Interviewer: The target is a RanBP2-type domain-containing protein from Oleiagrimonas, or possibly one domain of it: MTREPEIYCPACQWHPRGDSRWICARSKGGCGTRWNTFWTGGCCPGCGHHWETTQCLVCKKVSPHVDWYHFPPEEEAQREKAREVTA

The starting nanobody, numbered sequentially along its chain, is: QVQLVESGGGLVQPGGSLRLSCVDSRSHSSYYFKNWYRQAPGKERELVAALPVNGETGYADSVKGRFTISRDNAKNTVYLQMRDLKPEDTAVYYCNLPSPFDPSSSPWGQGTQVTVSS

Here is the predicted structure of the unmutated complex.
Amino acid sequence: MTREPEIYCPACQWHPRGDSRWICARSKGGCGTRWNTFWTGGCCPGCGHHWETTQCLVCKKVSPHVDWYHFPPEEEAQREKAREVTA
Amino acid sequence: QVQLVESGGGLVQPGGSLRLSCVDSRSHSSYYFKNWYRQAPGKERELVAALPVNGETGYADSVKGRFTISRDNAKNTVYLQMRDLKPEDTAVYYCNLPSPFDPSSSPWGQGTQVTVSS
């Protein structure tokens, strides 16, 4: 099975939609580009700036960008391994 | 040490099709994001297509419905299928495989030229 993470806000568990857009804020040295930050893993496609934090569009809390990625717990990883063996 | 090699570009008439390929030289890919960019002369580089880890594919409005991003994990290859090509699609096309867990700059390959002219 896949080991792909689920993406949601670590504070309020909001799941970004495909049409969600963030801004590469000029006030923080960005270029003003609007994009879905989860298309690129936090990298602005306009200027290449890598954003280490991401603000939730619902609860407005700023969290480390990597905290938005939630990998399966160890128990789920073990079930995935068992499926490989038994399948 | 990561090296991305784009290929499949060329000269094509308007309305034509091309399939671009991006080969990742690593033995297997654990990257969760696969992107295609393009840059026309005198213009800024722009994101064209994105195949994210979990969620919908993303496309620039100018290519939506005409371009399709896909992958073949057995070949460590990412594709961009381009249909109904227009002169404004003329650009150098680049792939990029970013990782949020390694925020170092991802190296760019040399790209592959696509030219659409009558």
């Amino acid at each position: 099975m896949t080991r792909e993470p689920e993406i949601y806000c670590p504070a309020c568990q909001w799941h970004p939609r495909g049409d969600s857009r963030w801004i590469c804020a000029r006030s923080k040295g960005g270029c003003g580009t609007r994009w879905n930050t989860f298309w690129t893993g936090g990298c602005c496609p306009g200027c290449g700036h890598h954003w280490e934090t991401t603000q939730c569009l619902v609860c407005k809390k700023v969290s480390p960008h990597v905290d938005w990625y939630h990998f399966p717990p160890e128990e789920e990883a073990q079930r995935e391994k068992a499926r490989e063996v038994t399948a | 040490q990561v090296q991305l090699v784009e290929s499949g570009g060329g000269l094509v008439q308007p309305g034509g099709s091309l399939r671009l390929s991006c080969v990742d030289s690593r033995s297997h890919s654990s990257y969760y994001f696969k992107n295609w960019y393009r840059q026309a002369p005198g213009k800024e580089r722009e994101l064209v297509a994105a195949l994210p880890v979990n969620g919908e594919t993303g496309y620039a409005d100018s290519v939506k419905g005409r371009f399709t991003i896909s992958r073949d994990n057995a070949k460590n290859t990412v594709y961009l299928q381009m249909r109904d090509l227009k002169p404004e699609d003329t650009a150098v096309y680049y792939c990029n495989l970013p990782s949020p867990f390694d925020p170092s700059s991802s190296p760019w390959g040399q790209g592959t030229q696509v030219t659409v002219s009558s």

Designer: Every structure and binding outcome here is a computed prediction, with nothing measured.

Interviewer: The first variant combines F33L in CDR1 with G58R in CDR2. F33 rests against target F38, W39, T40, G41 and Y69, while G58 grazes W39. Does the pair weaken the interaction?

Designer: No, the predicted interaction is essentially unaffected, so the starting design remains the baseline. The binder does dock differently. L33 lies against target W39, T40 and G41, with a backbone hydrogen bond to W39. R58 touches T2 and F71, hydrogen-bonds to the R3 backbone and forms a salt bridge with E75. Gains and losses may cancel.

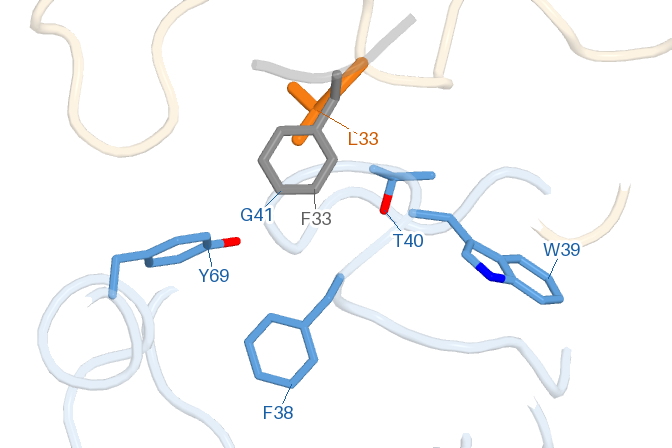
F33L, with the old side chain in gray, the new one in orange, and target F38, W39, T40, G41 and Y69 in blue. The close-ups each come from a single predicted structure, whose polar contacts are dashed; the text counts only contacts that most of the models share.

Interviewer: Take S30R in CDR1 with P52M in CDR2. S30 has no lasting contact, and P52 only brushes target F38. Is this variant predicted to bind more strongly?

Designer: Yes, it appears to, and it becomes the baseline. R30 hydrogen-bonds to the target's R3 backbone and pairs with E75, while M52 settles against F38 and W39. Both longer side chains offer plausible gains, one through opposite charges and one by covering aromatic surface, but I can't divide the credit.

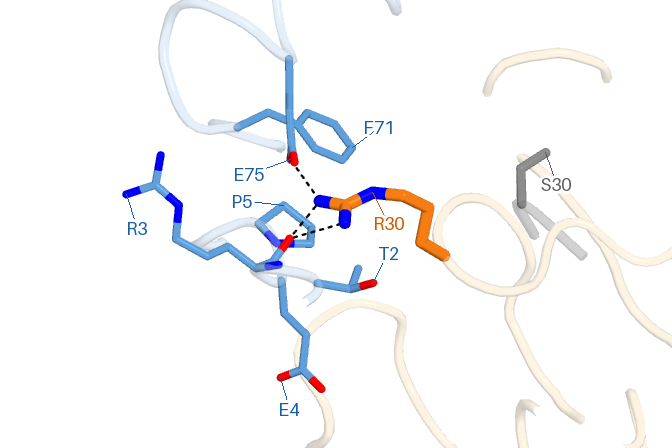
S30R near target R3 and E75, with the old binder laid onto the new pose.

Interviewer: In CDR3, F101 sits against target V66, Y69, F71 and R79. Does F101E improve binding, or is it a liability?

Designer: It's a major liability in the prediction, and is dropped. E101 finds no stable partner, and binder Y31 and P100 lose target R79 and G41, respectively. Even with an arginine nearby, a carboxylate seems a poor substitute for a ring on this largely hydrophobic patch.

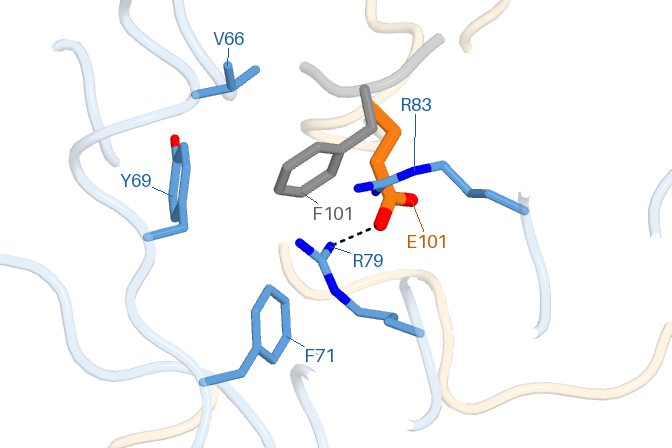
F101E with target V66, Y69, F71 and R79.

Interviewer: Now pair R30Y with F101L. R30 holds the target's R3 backbone and E75, and F101 covers that same patch. Does this variant gain or lose affinity?

Designer: It loses a great deal of predicted affinity, so the baseline stands. Y30 touches only target T2, and L101 just skims V66 and R83. Binder V53 and G55 gain contacts, but P100 loses target G41 and H65. The missing salt bridge, the missing ring at 101, or both could be responsible.

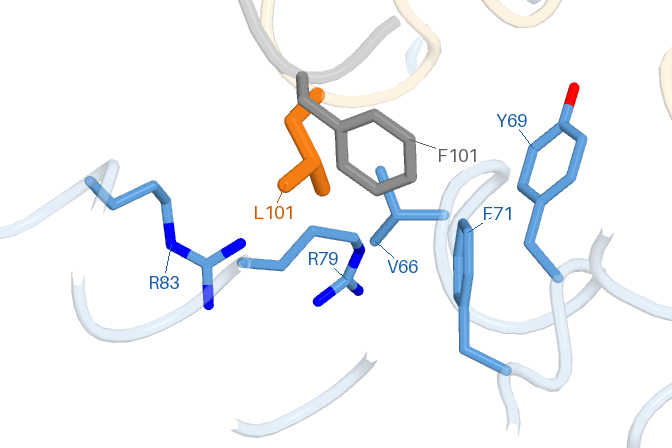
F101L with target V66, Y69, F71 and R83.

Interviewer: P100, in CDR3, contacts target G41, H65 and Y69. What would you expect P100I to do to binding?

Designer: Probably strengthen it, so I100 joins the baseline. It nestles against target Y69 and F71, and binder P103 gains G41 and C43, although F101 gives up V66 and Y69. Removing proline's backbone constraint may let the loop resettle, with a branched hydrocarbon against the two rings.

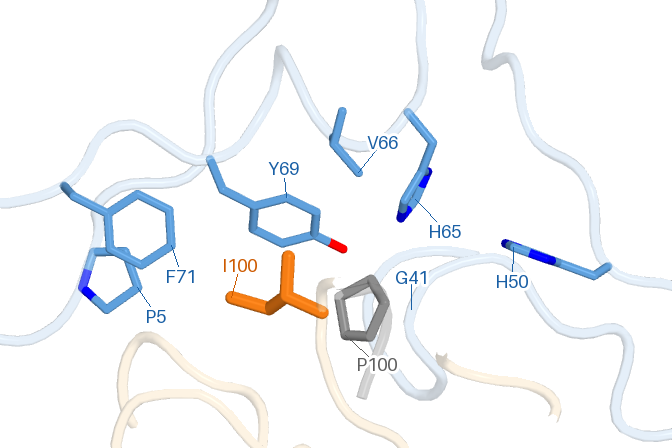
P100I with target G41, H65, Y69 and F71.

Interviewer: F33 still spans target F38 through G41, plus Y69. Should F33I be considered a downgrade?

Designer: No, it's a predicted upgrade, and it is carried forward. I33 touches only target W39 and T40, so the contacts alone don't explain the gain. Perhaps a compact hydrophobic side chain fits more comfortably here than a ring.

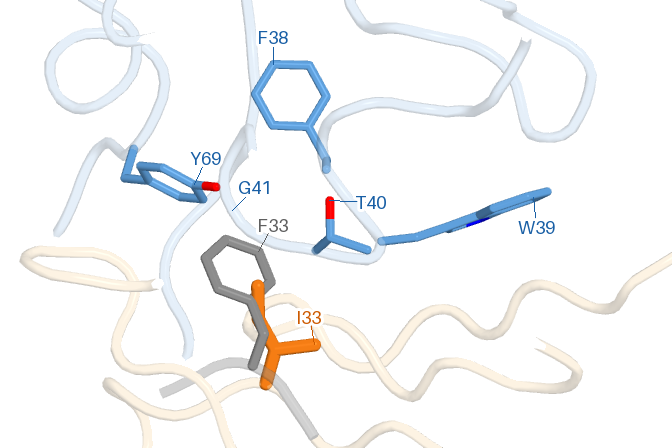
F33I with target F38, W39, T40, G41 and Y69.

Interviewer: Consider V53S with G55E, both in CDR2. V53 leans on target P5 and Y69, and G55 grazes E4. Do they weaken the interaction?

Designer: Yes, the modelled interaction weakens, and neither is kept. S53 retains only target P5, E55 sits near the similarly charged E4, and binder I100 loses F71. Reduced hydrophobic contact and charge repulsion could both contribute.

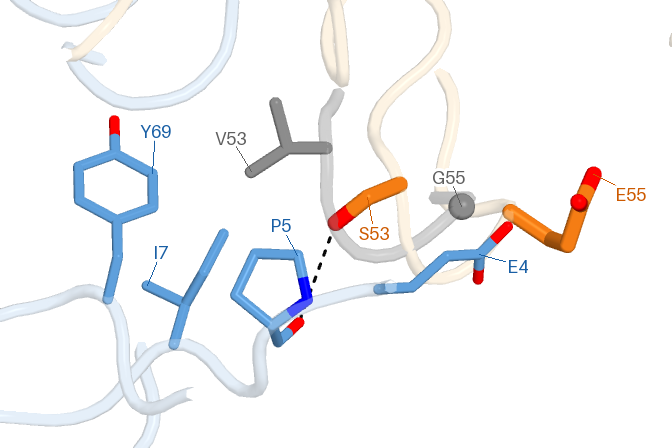
V53S and G55E with target E4, P5, I7 and Y69.

Interviewer: What about I33S with N54I? I33 contacts target W39 and T40, and N54, in CDR2, contacts I7. Is stronger binding predicted?

Designer: No, it appears to bind more weakly, and the baseline stays. S33 makes only glancing contact with target F38, W39 and G41. I54 spreads over P5, E6 and I7, but binder V53 loses P5 and framework R71 loses its salt bridge to E4. Serine may be too small and polar, though either edit could be at fault.

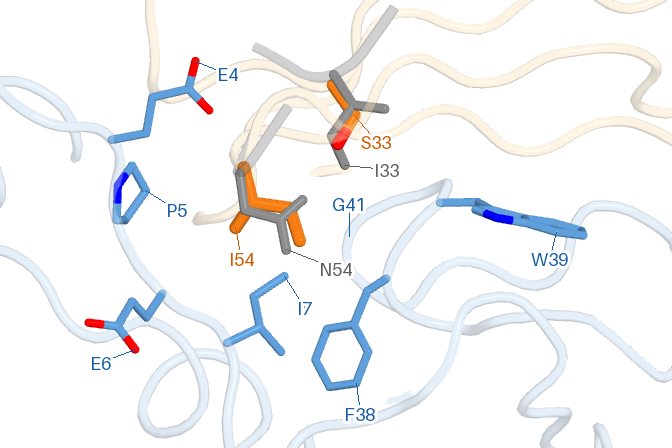
N54I and I33S with target P5, E6, I7, F38, W39 and G41.

Interviewer: N35, in CDR1, hydrogen-bonds to the backbone of target W39. Is N35K an improvement or a liability?

Designer: A severe predicted liability, and it is discarded. The variant has no reliable docking arrangement, so I can't describe new contacts. A long, charged lysine probably cannot reproduce the short amide's hydrogen bond in that space.

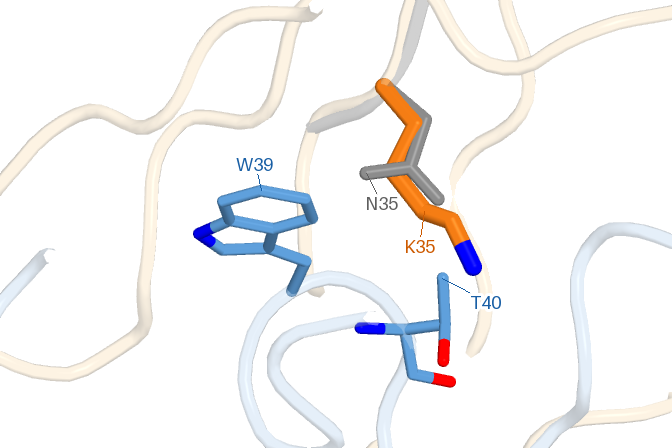
N35K near target W39 and T40, with the variant laid onto the earlier design's pose.

Interviewer: Return to N54, which rests on target I7. Does N54L alone gain or lose affinity?

Designer: It loses predicted affinity, so asparagine stays. L54 contacts target E4 and E6 and makes a backbone hydrogen bond to E4. Binder Y32 gains contacts, but Y31, I33 and V53 lose target F71, W39 and Y69, respectively. Both variants with a hydrophobic residue at 54 shed contacts elsewhere, suggesting that it disturbs the surrounding fit.

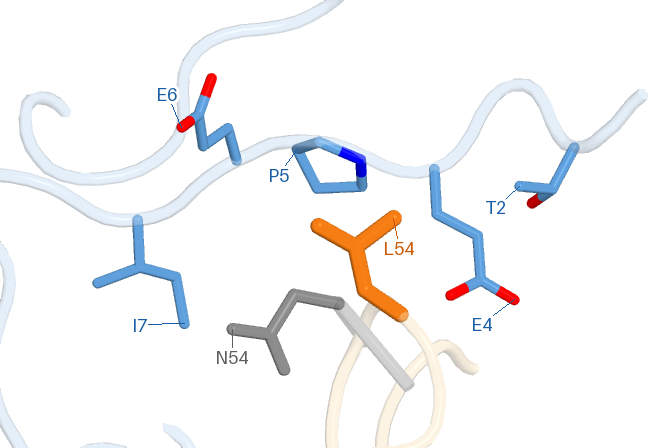
N54L with target E4, P5, E6 and I7.

Interviewer: D102, in CDR3, only brushes target T86. What would you expect from D102R?

Designer: Probably no change in binding, and the baseline is retained. R102 lies along target T86 and A87 and hydrogen-bonds to the A87 backbone, while binder Y31, Y32 and S99 also gain contacts. Much of this involves the very end of the target chain, which may be too mobile to reward it.

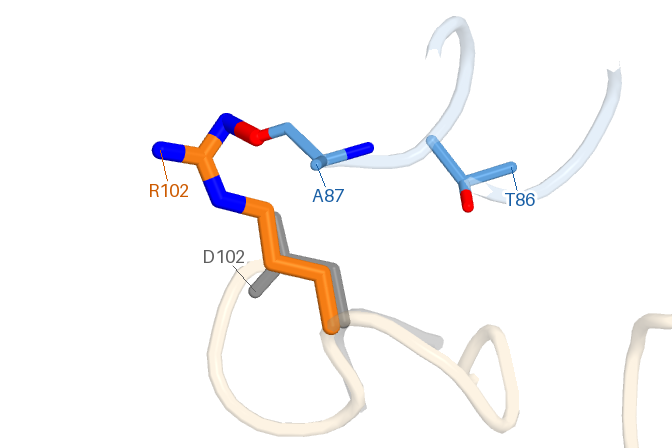
D102R with target T86 and A87.

Interviewer: Its neighbor P103 fits against target G41, C43 and H50. Is P103L a downgrade?

Designer: Yes, a predicted downgrade, so proline remains. L103 barely reaches target G41, H50 and E52. Binder L47 gains T40, but R71 loses its salt bridge to E4. Proline's compact ring may hold the loop in a shape that suits this surface.

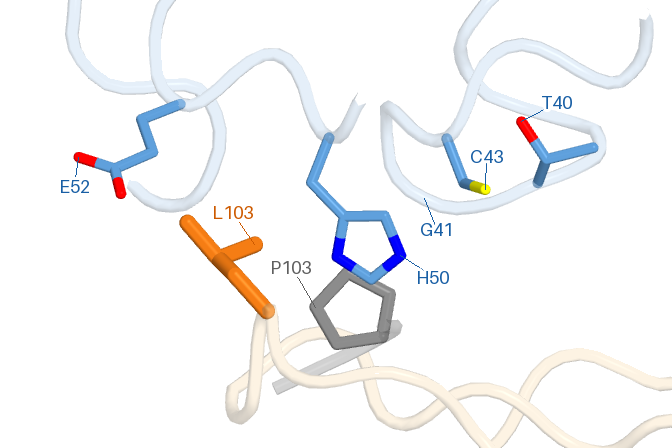
P103L with target G41, C43, H50 and E52.

Interviewer: Combine I33Y with P103H. I33 sits on target W39 and T40, and P103 on G41, C43 and H50. Does that weaken the interaction?

Designer: Yes, sharply in the prediction, and both are dropped. Y33 covers target F38 through G41 and Y69, hydrogen-bonding to Y69 and the F38 backbone. H103 touches H50 and hydrogen-bonds to E52. Yet binder L47 trades P45 for T40, and I100 loses F71. The bulkier rings may displace their neighbors, though neither can be singled out.

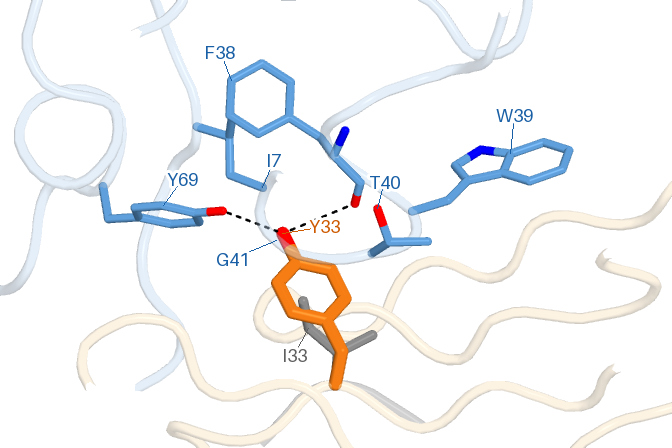
I33Y with target F38, W39, T40, G41 and Y69.

Interviewer: M52 lies against target F38 and W39. Is the M52R variant predicted to bind more strongly?

Designer: No, it appears to bind far more weakly, so methionine stays. The binder docks differently, and R52 has no consistent contact. That aromatic patch probably wants an uncharged partner, since burying arginine's charge is costly.

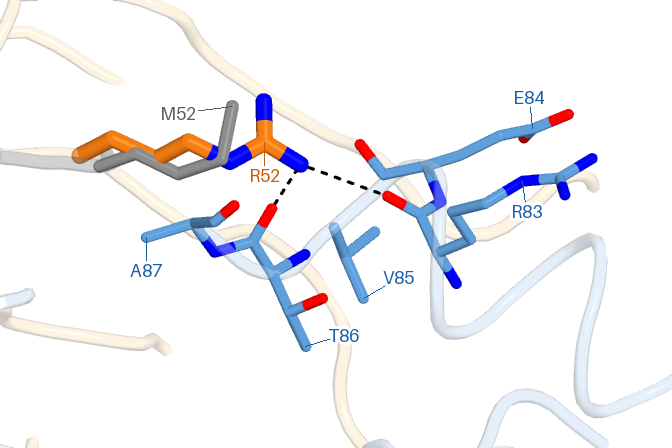
M52R near target R83 through A87, with the old binder laid onto the new pose.

Interviewer: G55 grazes target E4. On its own, does G55E help binding or hurt it?

Designer: It's predicted to hurt badly, and is not adopted. The pose shifts, E55 has no stable contact, and two salt bridges disappear: binder R30 to target E75, and binder R71 to target E4. Repulsion from E4 or the loss of glycine's flexibility could explain it. Why the loss is milder alongside V53S is unclear.

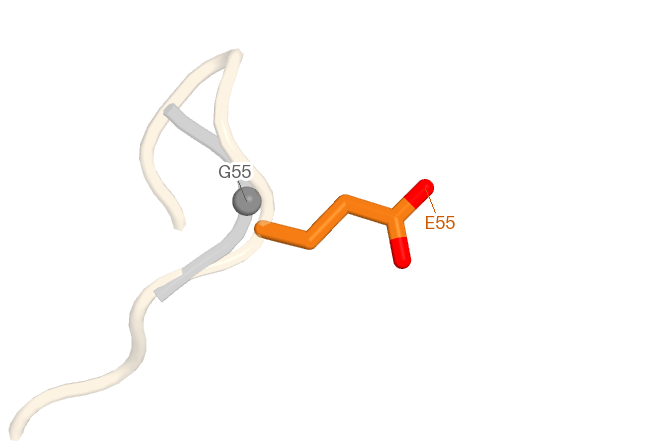
G55E, with the old binder laid onto the new pose and no target residue close enough to draw.

Interviewer: In the current baseline, F101 rests against target R79 and R83. Does F101Y gain or lose affinity?

Designer: Neither; predicted affinity is conserved, and the baseline is unchanged. Y101 contacts target V66, A82 and R83 and hydrogen-bonds to R79. The shared aromatic ring seems to be what matters, with the hydroxyl adding no clear benefit.

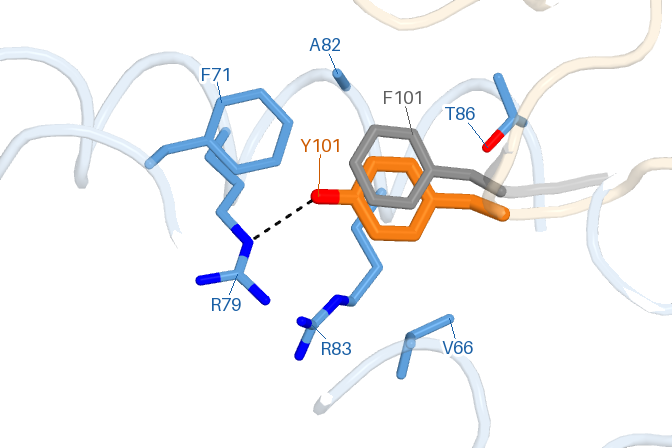
F101Y with target V66, R79, A82 and R83.

Interviewer: G58 makes only light contact with target W39. What should G58S do to binding?

Designer: Probably weaken it greatly, so glycine is kept. The pose changes and S58 finds no lasting partner. The earlier variant containing G58R also docks differently, so a side chain here may disturb the fit near W39. That variant's predicted binding holds up, perhaps through its new contacts or its other edit.

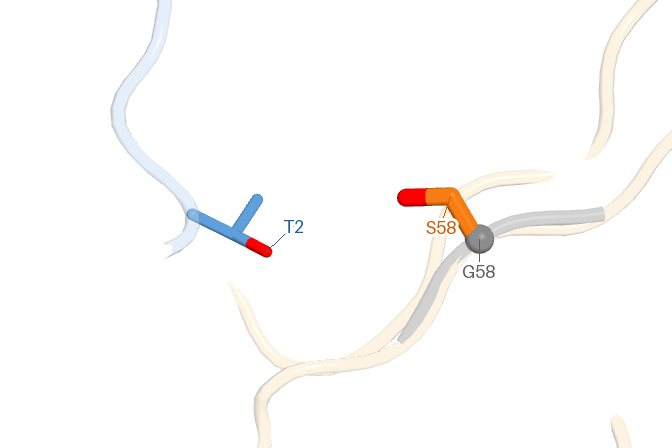
G58S near target T2, with the old binder laid onto the new pose.

Interviewer: Take A50V with G55D, both in CDR2. A50 sits against target W39, and G55 skims E4. Is this a downgrade?

Designer: Yes, a large predicted downgrade, and neither is retained. The binder adopts another pose, where neither new residue holds a contact. Valine may crowd target W39, but an acid at 55 could be enough by itself, as G55E suggests.

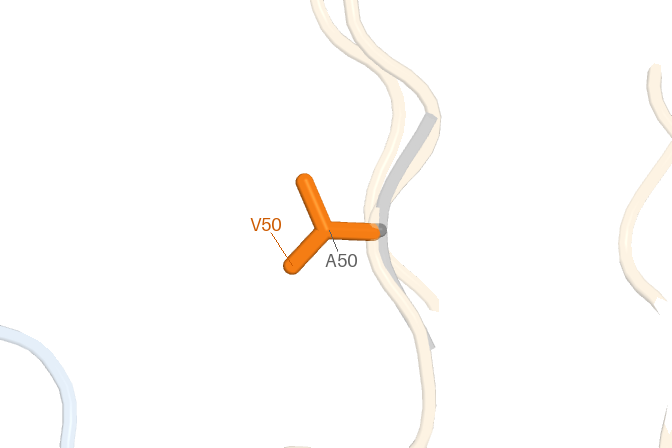
A50V, with the old binder laid onto the new pose and no target residue close enough to draw.

Interviewer: P98, in CDR3, lightly touches target T40. Does P98D weaken the interaction?

Designer: Yes, the computed interaction is much weaker, and the baseline stands. D98 has no stable contact, binder P103 loses target G41 and C43, and binder R71 loses E4. Proline may matter more for shaping the loop than for its own contact, and an unpaired charge could add to the cost.

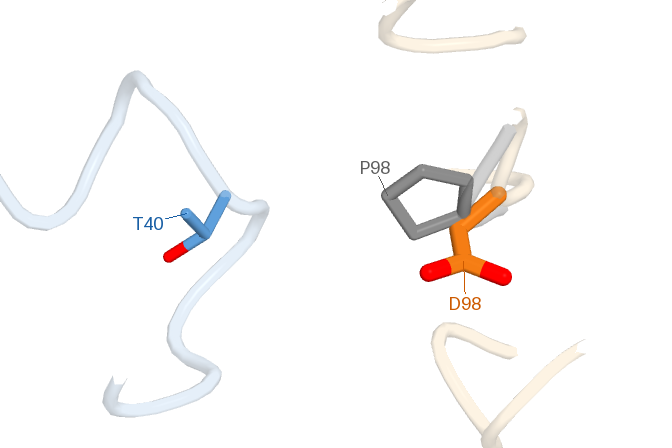
P98D with target T40.

Interviewer: Which design comes out best overall?

Designer: The one carrying S30R, F33I, P52M and P100I. It has a confidently modelled interface and is predicted to bind far better than the start: QVQLVESGGGLVQPGGSLRLSCVDSRSHSRYYIKNWYRQAPGKERELVAALMVNGETGYADSVKGRFTISRDNAKNTVYLQMRDLKPEDTAVYYCNLPSIFDPSSSPWGQGTQVTVSS

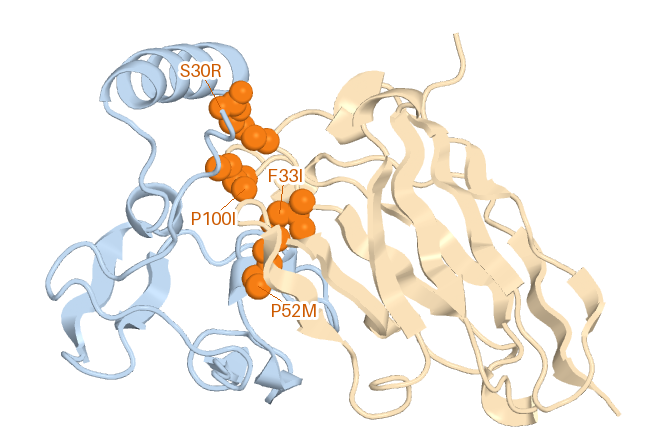
The whole final complex, with the target in pale blue, the binder in pale orange and the side chains that differ from the start as orange spheres.

Interviewer: What does this target want from a binder?

Designer: The predictions favor a close, mostly hydrophobic fit around target F38, W39 and T40. The binder supplies compact I33, small A50, uncharged M52 and the backbone-binding amide of N35, while framework Y37 and L47 cover target P45. Binder V53 and I100 suit the surface formed by target P5, Y69 and F71, and position 101 favors phenylalanine or tyrosine against target R79 and R83. Binder R30 and R71 provide positive partners for target E75 and E4.

The predictions also favor keeping the binder's N54, its glycines at 55 and 58, and its prolines at 98 and 103. They argue against acids at 55, 98 and 101, long positive side chains at 35 and 52, and adding contacts at the expense of the surrounding fit.